# Antibody Fv against the molybdopterin synthase sulfur carrier subunit

The binder covered a largely hydrophobic patch of strands, the neighbouring loops and the C-terminal Gly-Gly tail of its target, the molybdopterin synthase sulfur carrier subunit from Alphaproteobacteria. All structures and binding outcomes described here were computed, not measured.

Target sequence: MKVLYFSWIKDNIGKNEEDLSLNDNIKTISDLINYLITINENYKKAFSDISIIRFSKNMNLVNIDEMIDNDDEIAFFPPMTGG

Starting Fv: VH: QVQLVQSGAEVKKPGSSVKVSCKASGYTSDEYTVEWVRQAPGQGLEWMGIINVQVGVPDYNQRFKGRVTITADESTSTAYMELSSLRSEDTAVYYCARKDVDSPPEETLWGQGTLVTVSS VL: DIVMTQTPLSLSVTPGQPASISCRSSQSVVDSRGITHLHWYLQKPGQSPQLLIYEASNRASGVPDRFSGSGSGTDFTLKISRVEAEDVGVYYCMQAIETRHTFGQGTKLEIK

Backbone model:
């Protein structure tokens, strides 16, 4: 699966994208986040407040319970608060 | 300085589509949002939708879902709003508004507005 | 969607007198960091909306100090201490706590 990071999430993690292979325990975006926060302190910091992070699956805005698989492209980005 | 310039006024027939452009000029950030708001004659402001231009994922007011398409072209710093299946009630001034993701709300810029008139 | 309710919808004020506009949201517009995503706009006749107050109480650049915003949670107030002729227009509150922003109905301010 491809994972994309934007804005301050990207800055914390230090990369704009990475390829991941899901194991059997990762079925939702929530599961993916729980895995990502175990990688290092930068990931943990990036995902410390989920309420200010939005998710997309294959260019569609989704909620944290969305089911994912290894063919998906997942993006993490800030809320679109506009002005 | 960054400015937003919208495409010119349009007169459309019922059942057709309109595509309004919103071009940023001057120095711009890579990460910004563009939102679209309309105002029918004598009415209040109605939010239509938003796009994060770098992410490319739009979100829409459910009242317009299925008829509105919001897109962006980063290479030209231009956002677009297309409204299909036009009706007389879609006659309005259409505004775009842009804010860089990291900027405070006071940095929001508004376009000059585009009058779309739907009549036979 | 979060419903924004403004009162009054219209008000007529003698120059130099105060004015007050209320805005109520159907849900809290305060995020987990304590930031209040409630903004006030003024649309003068024939113009695009302009930001007046952001995050409940901060005046946008160039806005006179006779304008002030207050409130918390779901109840917000815009005050004009001394109304001037240039203040004529329609005032809107807007929530931006969610991606799907919503405006109040607007409050038309006129000079008596």
């Amino acid at each position: 699966m491809k994972v994309l990071y934007f804005s301050w999430i990207k800055d914390n993690i230090g990369k704009n994208e990475e390829d991941l292979s899901l194991n059997d325990n990762i079925k939702t975006i929530s599961d993916l986040i729980n895995y990502l926060i175990t990688i290092n302190e930068n990931y943990k910091k990036a995902f410390s407040d989920i309420s200010i992070i939005r998710f997309s699956k294959n260019m569609n805005l989704v909620n944290i319970d969305e089911m994912i698989d290894n063919d998906d492209e997942i993006a993490f980005f800030p809320p679109m608060t506009g002005g | 300085q960054v400015q937003l310039v919208q495409s010119g006024a349009e007169v459309k027939k019922p059942g057709s589509s309109v595509k309004v452009s919103c071009k940023a000029s001057g120095y711009t950030s890579d990460e910004y949002t563009v939102e679209w708001v309309r105002q029918a004659p004598g009415q209040g402001l109605e939010w239509m939708g938003i796009i994060n231009v770098q992410v490319g994922v739009p979100d829409y007011n459910q009242r317009f879902k299925g008829r509105v398409t919001i897109t962006a072209d980063e290479s030209t710093s231009t956002a677009y709003m297309e409204l299909s299946s036009l009706r007389s009630e879609d006659t309005a001034v259409y505004y775009c508004a842009r804010k860089d993701v990291d900027s405070p709300p006071e940095e929001t810029l508004w376009g000059q507005g585009t009058l779309v008139t739907v009549s036979s | 969607d979060i419903v924004m309710t403004q009162t009054p919808l219209s008000l007529s004020v003698t120059p130099g007198q105060p004015a007050s506009i209320s805005c109520r949201s159907s849900q809290s517009v305060v995020d987990s960091r304590g930031i209040t995503h409630l903004h006030w706009y003024l649309q003068k006749p024939g113009q695009s909306p302009q930001l007046l107050i952001y995050e409940a109480s901060n005046r946008a650049s160039g806005v006179p100090d006779r304008f002030s915003g207050s409130g918390s949670g779901t109840d917000f107030t815009l005050k004009i201490s001394r109304v001037e002729a240039e203040d004529v227009g329609v005032y809107y509150c807007m929530q931006a706590i969610e991606t799907r922003h919503t405006f109040g109905q607007g409050t038309k301010l006129e000079i008596k």

HC and LC mark the binder's heavy and light chains, each numbered sequentially, and residues with neither label belong to the target. At the start, CDR-H2 lay over Phe6, Phe77 and Met80, CDR-L1 met Asp49, Ser51 and Ile52, and the tail reached between the two chains. Each candidate was made from the working design, the best one up to that point.

1. HC Val55→Gln, HC Gly56→Asp and LC Ile97→Arg greatly weakened predicted binding. HC Val55 had rested against Phe6 and Phe77, while HC Gly56 and LC Ile97 had only grazed Met59 and Arg54, respectively. The candidate could not be placed reliably on the target. Polar groups beside the aromatic patch may have been costly, but no swap could be blamed individually.

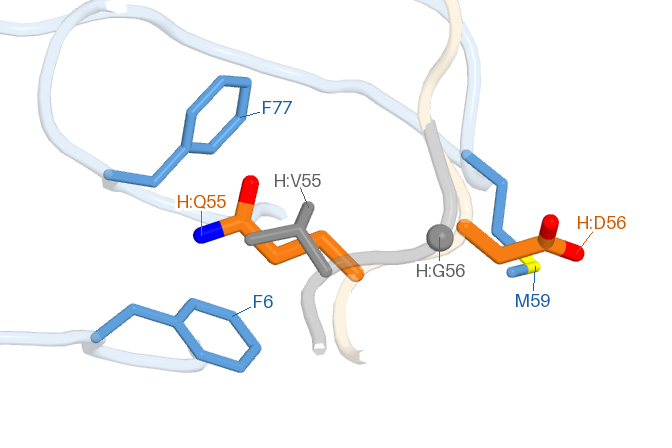
HC Val55→Gln and HC Gly56→Asp near Phe6, Met59 and Phe77, with old side chains gray, new ones orange and target residues blue. In every panel, a dashed line is a polar contact in that particular model; the text follows the consensus of the predictions, so the two can differ.

2. With HC Glu35→Tyr, HC Thr108→Asn and LC Thr99→Met, binding was expected to decrease relative to the working design. HC Glu35 had hydrogen-bonded to the Gly83 backbone, HC Thr108 had touched Gly83, and LC Thr99 had lain against Met80. No dependable complex emerged, so crowding of the tail by the larger side chains remained a conjecture.

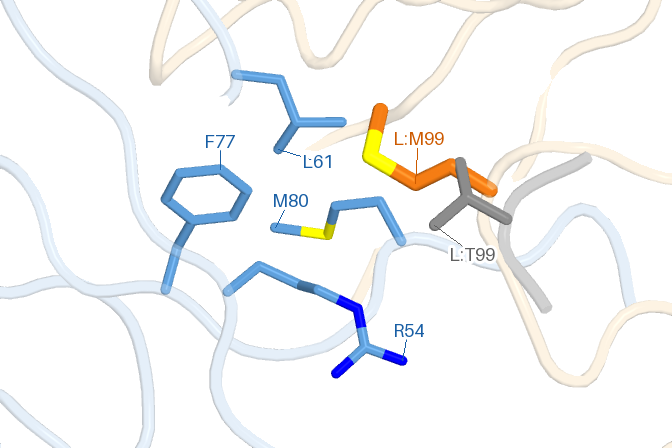
LC Thr99→Met with target Arg54, Leu61, Phe77 and Met80.

3. Judged against the working design, HC Glu35→Thr, HC Gly56→Val and HC Val57→Ile conferred diminished predicted binding. HC Val57 had sat against Met59 and Leu61, with HC Gly56 at the edge of that contact. The new arrangement was too uncertain to read, though threonine may have been too short to reach Gly83 as HC Glu35 had.

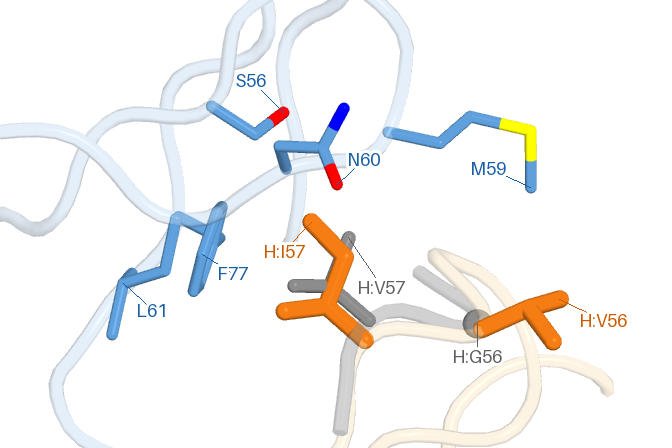
HC Val57→Ile and HC Gly56→Val with target Met59, Leu61 and Phe77.

4. The single swap LC Thr99→Asp was a predicted improvement on the working design. Threonine had simply leaned on Met80. Aspartate kept that contact, hydrogen-bonded to the Met80 backbone and formed a salt bridge with Arg54. Pairing with this positive charge probably outweighed the lost contact between HC Thr108 and Gly83. The swap was carried forward.

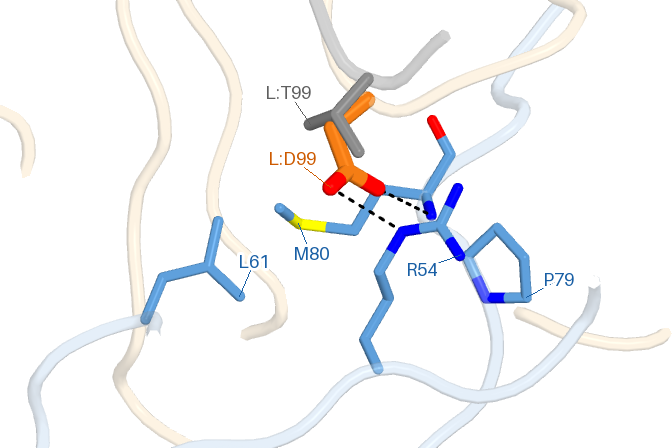
LC Thr99→Asp with target Arg54, Leu61, Pro79 and Met80.

5. Were the binder to take on HC Lys99→His, the expected result would be about the same binding. Lysine had lain against Gly82, whereas histidine only brushed Thr81 and Gly82. The HC Glu31 salt bridge to Lys10 and the HC Val101 contact with Pro78 also disappeared, so the contacts did not explain the level outcome. The swap was not kept.

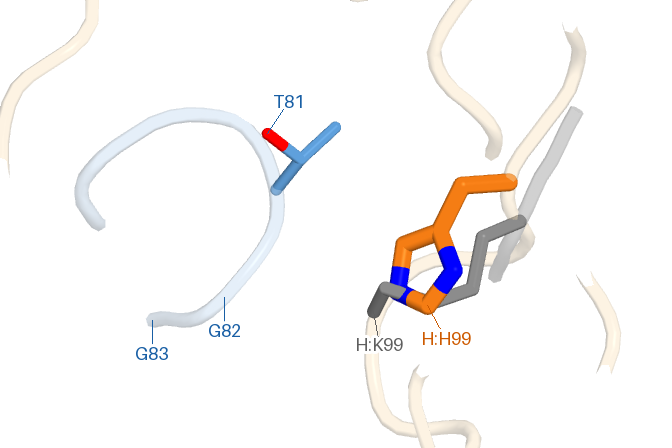
HC Lys99→His with target Thr81, Gly82 and Gly83.

6. HC Val55→Ile weakened modelled binding. Isoleucine met Phe6 and Phe77 as valine had, but nearby HC Val57 lost touch with Phe77. The extra carbon may have held the loop away from the rings.

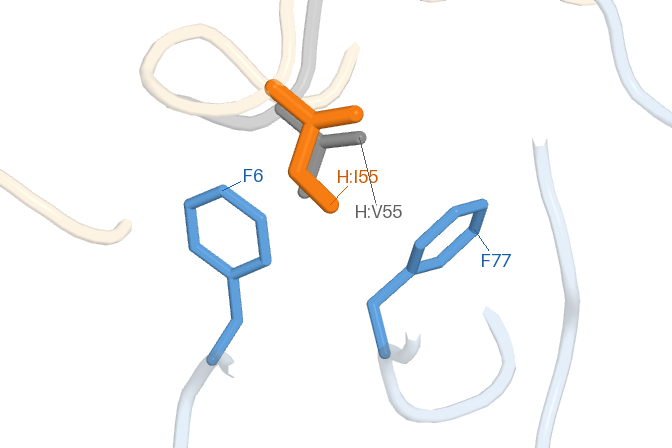
HC Val55→Ile with target Phe6 and Phe77.

7. Once HC Lys99→Gln, LC Ser32→Met and LC Ala96→Ser were introduced, binding was expected to fall below that of the working design. The glutamine traded contact with Gly82 for a hydrogen bond to the Gly83 backbone, and LC position 96 stayed marginal. Methionine gave up the hydrogen bonds from LC Ser32 to Asp49 and Ser51, while HC Glu31 lost its links to the Ser7 backbone and Lys10. These polar losses plausibly outweighed the gains.

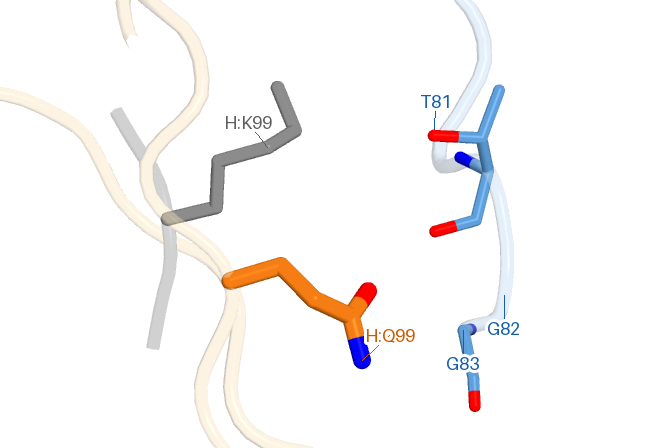
HC Lys99→Gln with target Thr81, Gly82 and Gly83.

8. Compared with the working design, HC Val55→Leu gave poorer predicted binding. Leucine still contacted Phe6 and Phe77, and LC Glu98 gained a salt bridge to Arg54. However, HC Glu31 lost its hydrogen bond to the Ser7 backbone and HC Val101 left Pro78, suggesting that the larger side chain shifted how the Fv sat.

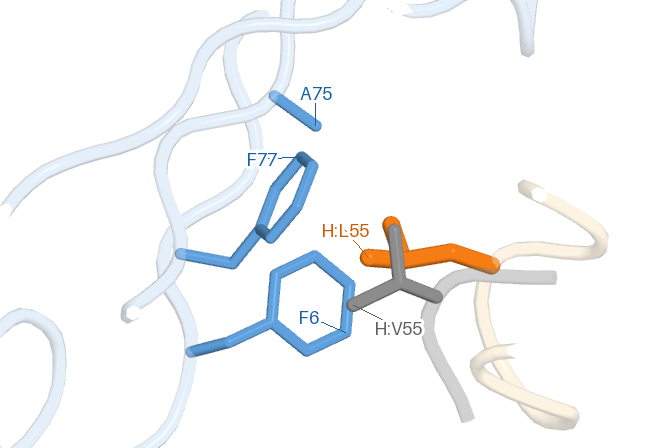
HC Val55→Leu with target Phe6, Ala75 and Phe77.

9. For HC Val55→Pro, the prediction was essentially no change from the working design. Proline retained the contacts with Phe6 and Phe77 and also reached Ala75. Being compact and nonpolar like valine, it seemed to fit the same space. Valine stayed in the working design.

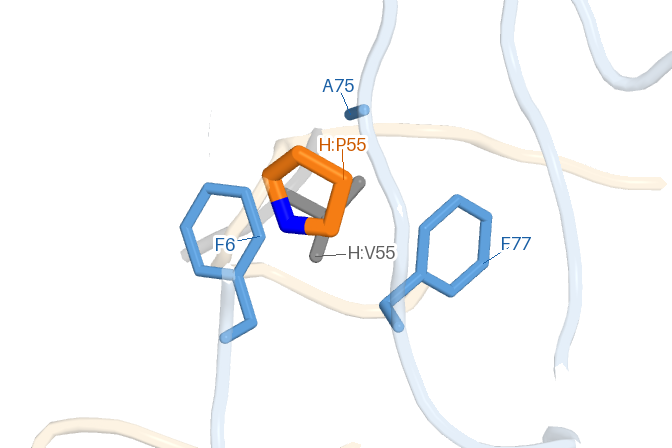
HC Val55→Pro with target Phe6, Ala75 and Phe77.

10. Adopting LC Arg33→Leu, LC Ala96→Leu and LC Asp99→Leu would bring a large predicted loss of binding. LC Arg33 had rested on Ile52, and LC Ala96 had skimmed Thr81 and Gly82. The modelling settled on no trustworthy placement, but leucine could not have replaced the salt bridge from LC Asp99 to Arg54, and added bulk near the tail may also have hurt.

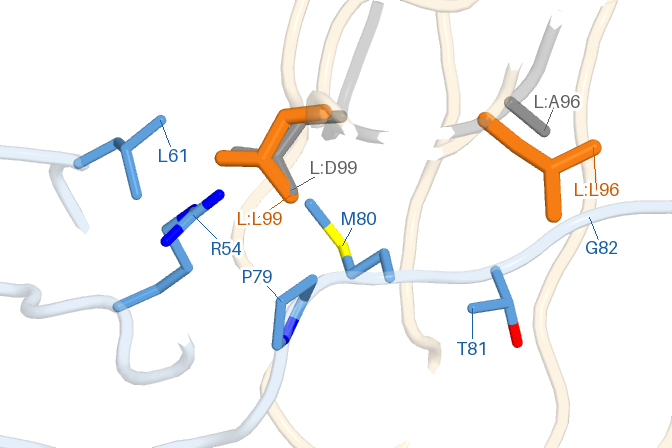
LC Asp99→Leu and LC Ala96→Leu with target Arg54, Met80, Thr81 and Gly82.

11. HC Ile51→Met, HC Gly56→Met and LC Ser32→Asn weakened computed binding. HC position 51 remained at the fringe of Met80, and HC Met56 made fuller contact with Met59 than glycine had. LC Asn32 kept the hydrogen bond to Ser51 but not the one to Asp49, a possible cause that this candidate did not isolate.

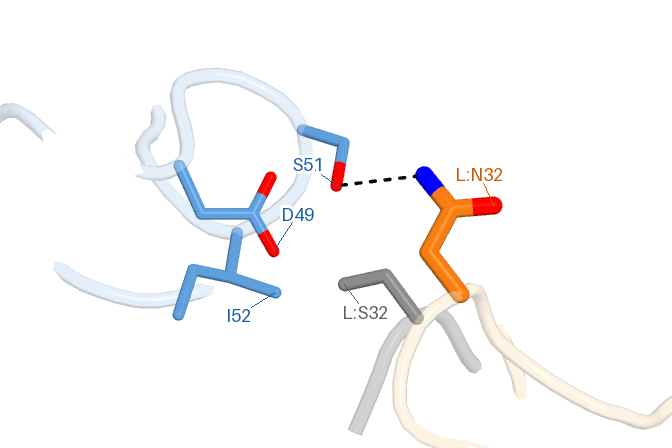
LC Ser32→Asn with target Asp49, Ser51 and Ile52.

12. With HC Ile51→Leu, HC Pro58→Leu and LC Met94→Val, binding was expected to drop far below that of the working design. Of the original residues, only LC Met94 had made firm contact, with Gly83. The candidate had no credible bound geometry. Lost support for the tail or a reshaped CDR-H2 could have been responsible.

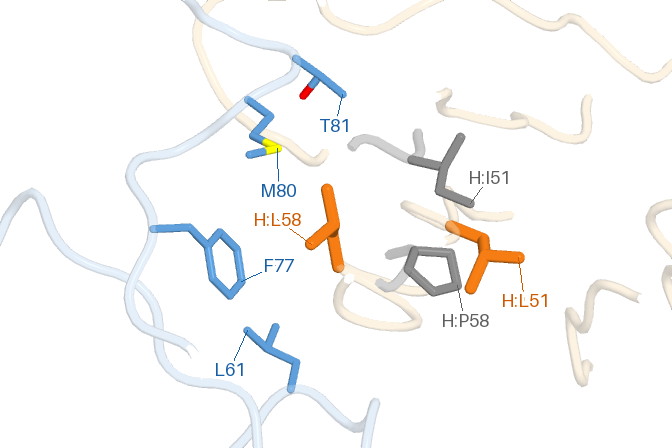
HC Pro58→Leu and HC Ile51→Leu with target Leu61, Phe77, Met80 and Thr81.

13. Judged against the working design, HC Asn52→Phe, HC Lys99→His and LC His37→Leu conferred greatly improved predicted binding. Asparagine had touched only Met80, whereas phenylalanine nestled among Phe6, Phe77, Pro78 and Met80. HC His99 and LC Leu37 kept their predecessors' contacts with Gly82 and Thr81, respectively. Elsewhere, HC Glu31 met Phe6 and HC Thr108 regained Gly83, although HC Val101 left Pro78 and HC Asp102 came near the like-charged Asp11. Filling the hydrophobic patch with a ring was a plausible explanation, but that swap was never tried alone. All three were carried forward.

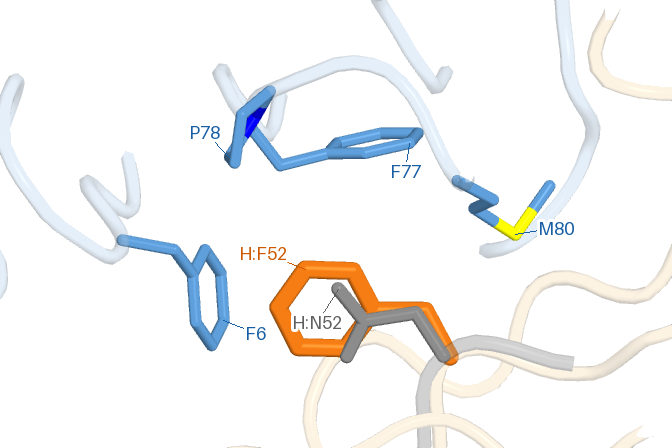
HC Asn52→Phe with target Phe6, Phe77, Pro78 and Met80.

14. LC Arg33→Tyr was a predicted regression from the new working design. Tyrosine lay against Ile52 as arginine had, but LC Leu37 no longer pressed on Thr81, nor LC Tyr41 on Gly83. The rigid ring may have displaced the light chain from the tail.

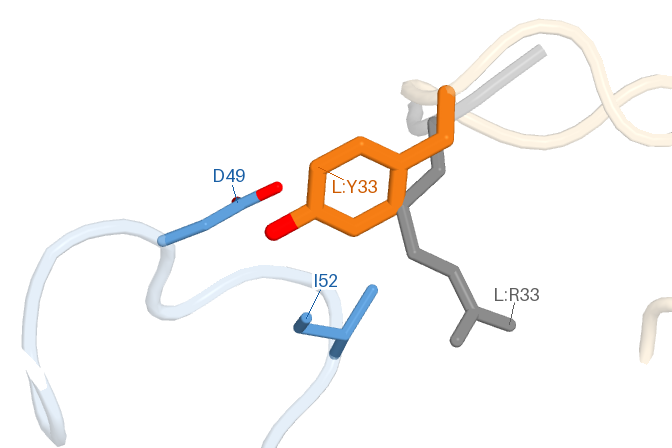
LC Arg33→Tyr with target Asp49 and Ile52.

15. Were the binder to take on HC Val55→Ile, now alongside HC Phe52, the modelled result would be weaker binding. The position kept its contacts with Phe6 and Phe77, but HC Phe52 parted from Pro78, HC Gln54 from Phe6 and HC Val57 from Phe77. As in candidate 6, extra bulk appeared to come at the neighbours' expense.

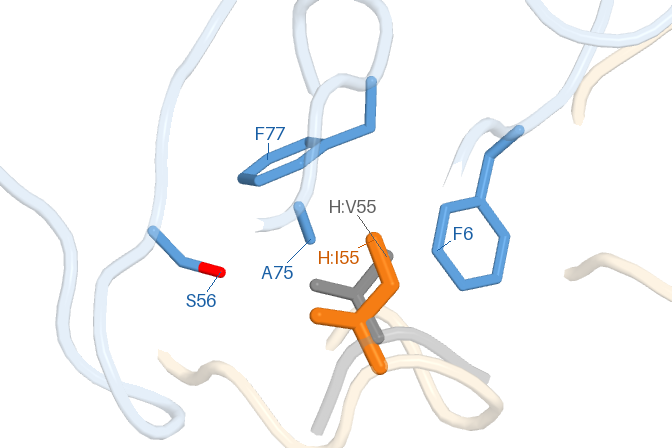
HC Val55→Ile with target Phe6, Ser56, Ala75 and Phe77.

16. HC Thr33→Phe, LC Asp99→Ile and LC His101→Ala sharply weakened predicted binding. HC Phe33 touched Met80 as threonine had. Isoleucine forfeited the Arg54 salt bridge and the hydrogen bond to the Met80 backbone, and alanine lost histidine's bonds to the backbone of Met80 and Thr81. New contacts from HC His99 and HC Pro105 to Gly83 apparently could not offset the loss of this polar network.

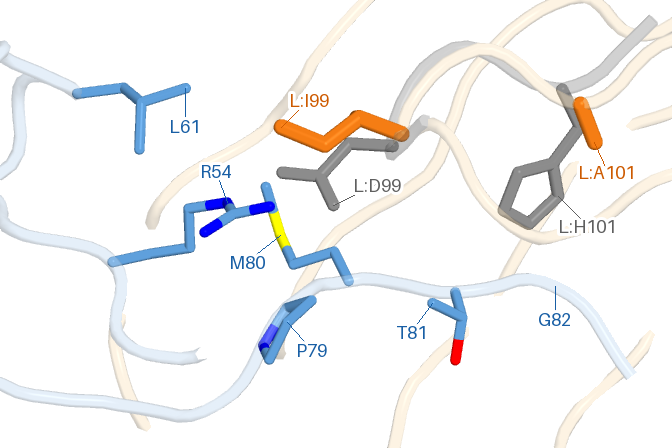
LC Asp99→Ile and LC His101→Ala with target Arg54, Met80 and Thr81.

The best design overall was candidate 13, which carried HC Asn52→Phe, HC Lys99→His, LC His37→Leu and the earlier LC Thr99→Asp. It was predicted to bind far better than the starting Fv, and its interface was modelled with confidence.

Final Fv: VH: QVQLVQSGAEVKKPGSSVKVSCKASGYTSDEYTVEWVRQAPGQGLEWMGIIFVQVGVPDYNQRFKGRVTITADESTSTAYMELSSLRSEDTAVYYCARHDVDSPPEETLWGQGTLVTVSS VL: DIVMTQTPLSLSVTPGQPASISCRSSQSVVDSRGITLLHWYLQKPGQSPQLLIYEASNRASGVPDRFSGSGSGTDFTLKISRVEAEDVGVYYCMQAIEDRHTFGQGTKLEIK

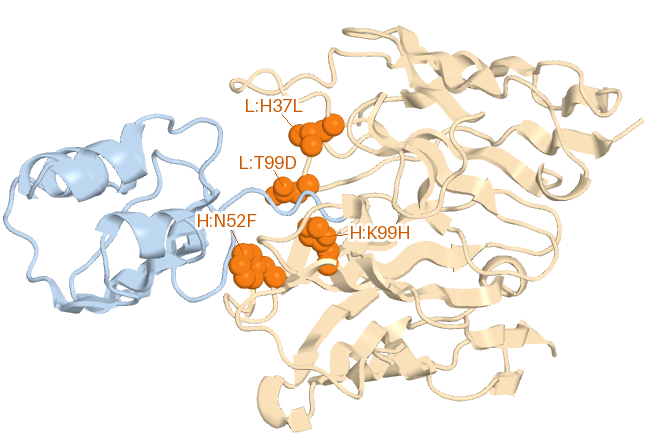
The final complex, with the target pale blue, the binder pale orange and side chains that differ from the start as orange spheres.

The predictions favored a binder that covered Phe6, Phe77, Pro78 and Met80 with closely fitting nonpolar side chains: an aromatic ring at HC position 52, inferred from a combined swap, and compact valine or proline at HC position 55. They also favored aspartate at LC position 99, facing Arg54 and the Met80 backbone. In the best model, LC His101, HC Glu35 and LC Tyr41 hydrogen-bonded to the tail's backbone, HC His99 and LC Leu37 flanked the tail, and the small, polar LC Ser32 engaged Asp49 and Ser51. The clearest things to avoid were isoleucine or leucine at HC position 55 and tyrosine at LC position 33. Replacing HC Gly56, HC Glu35, LC Ser32 or LC His101 was also disfavored, though each was changed only alongside other swaps.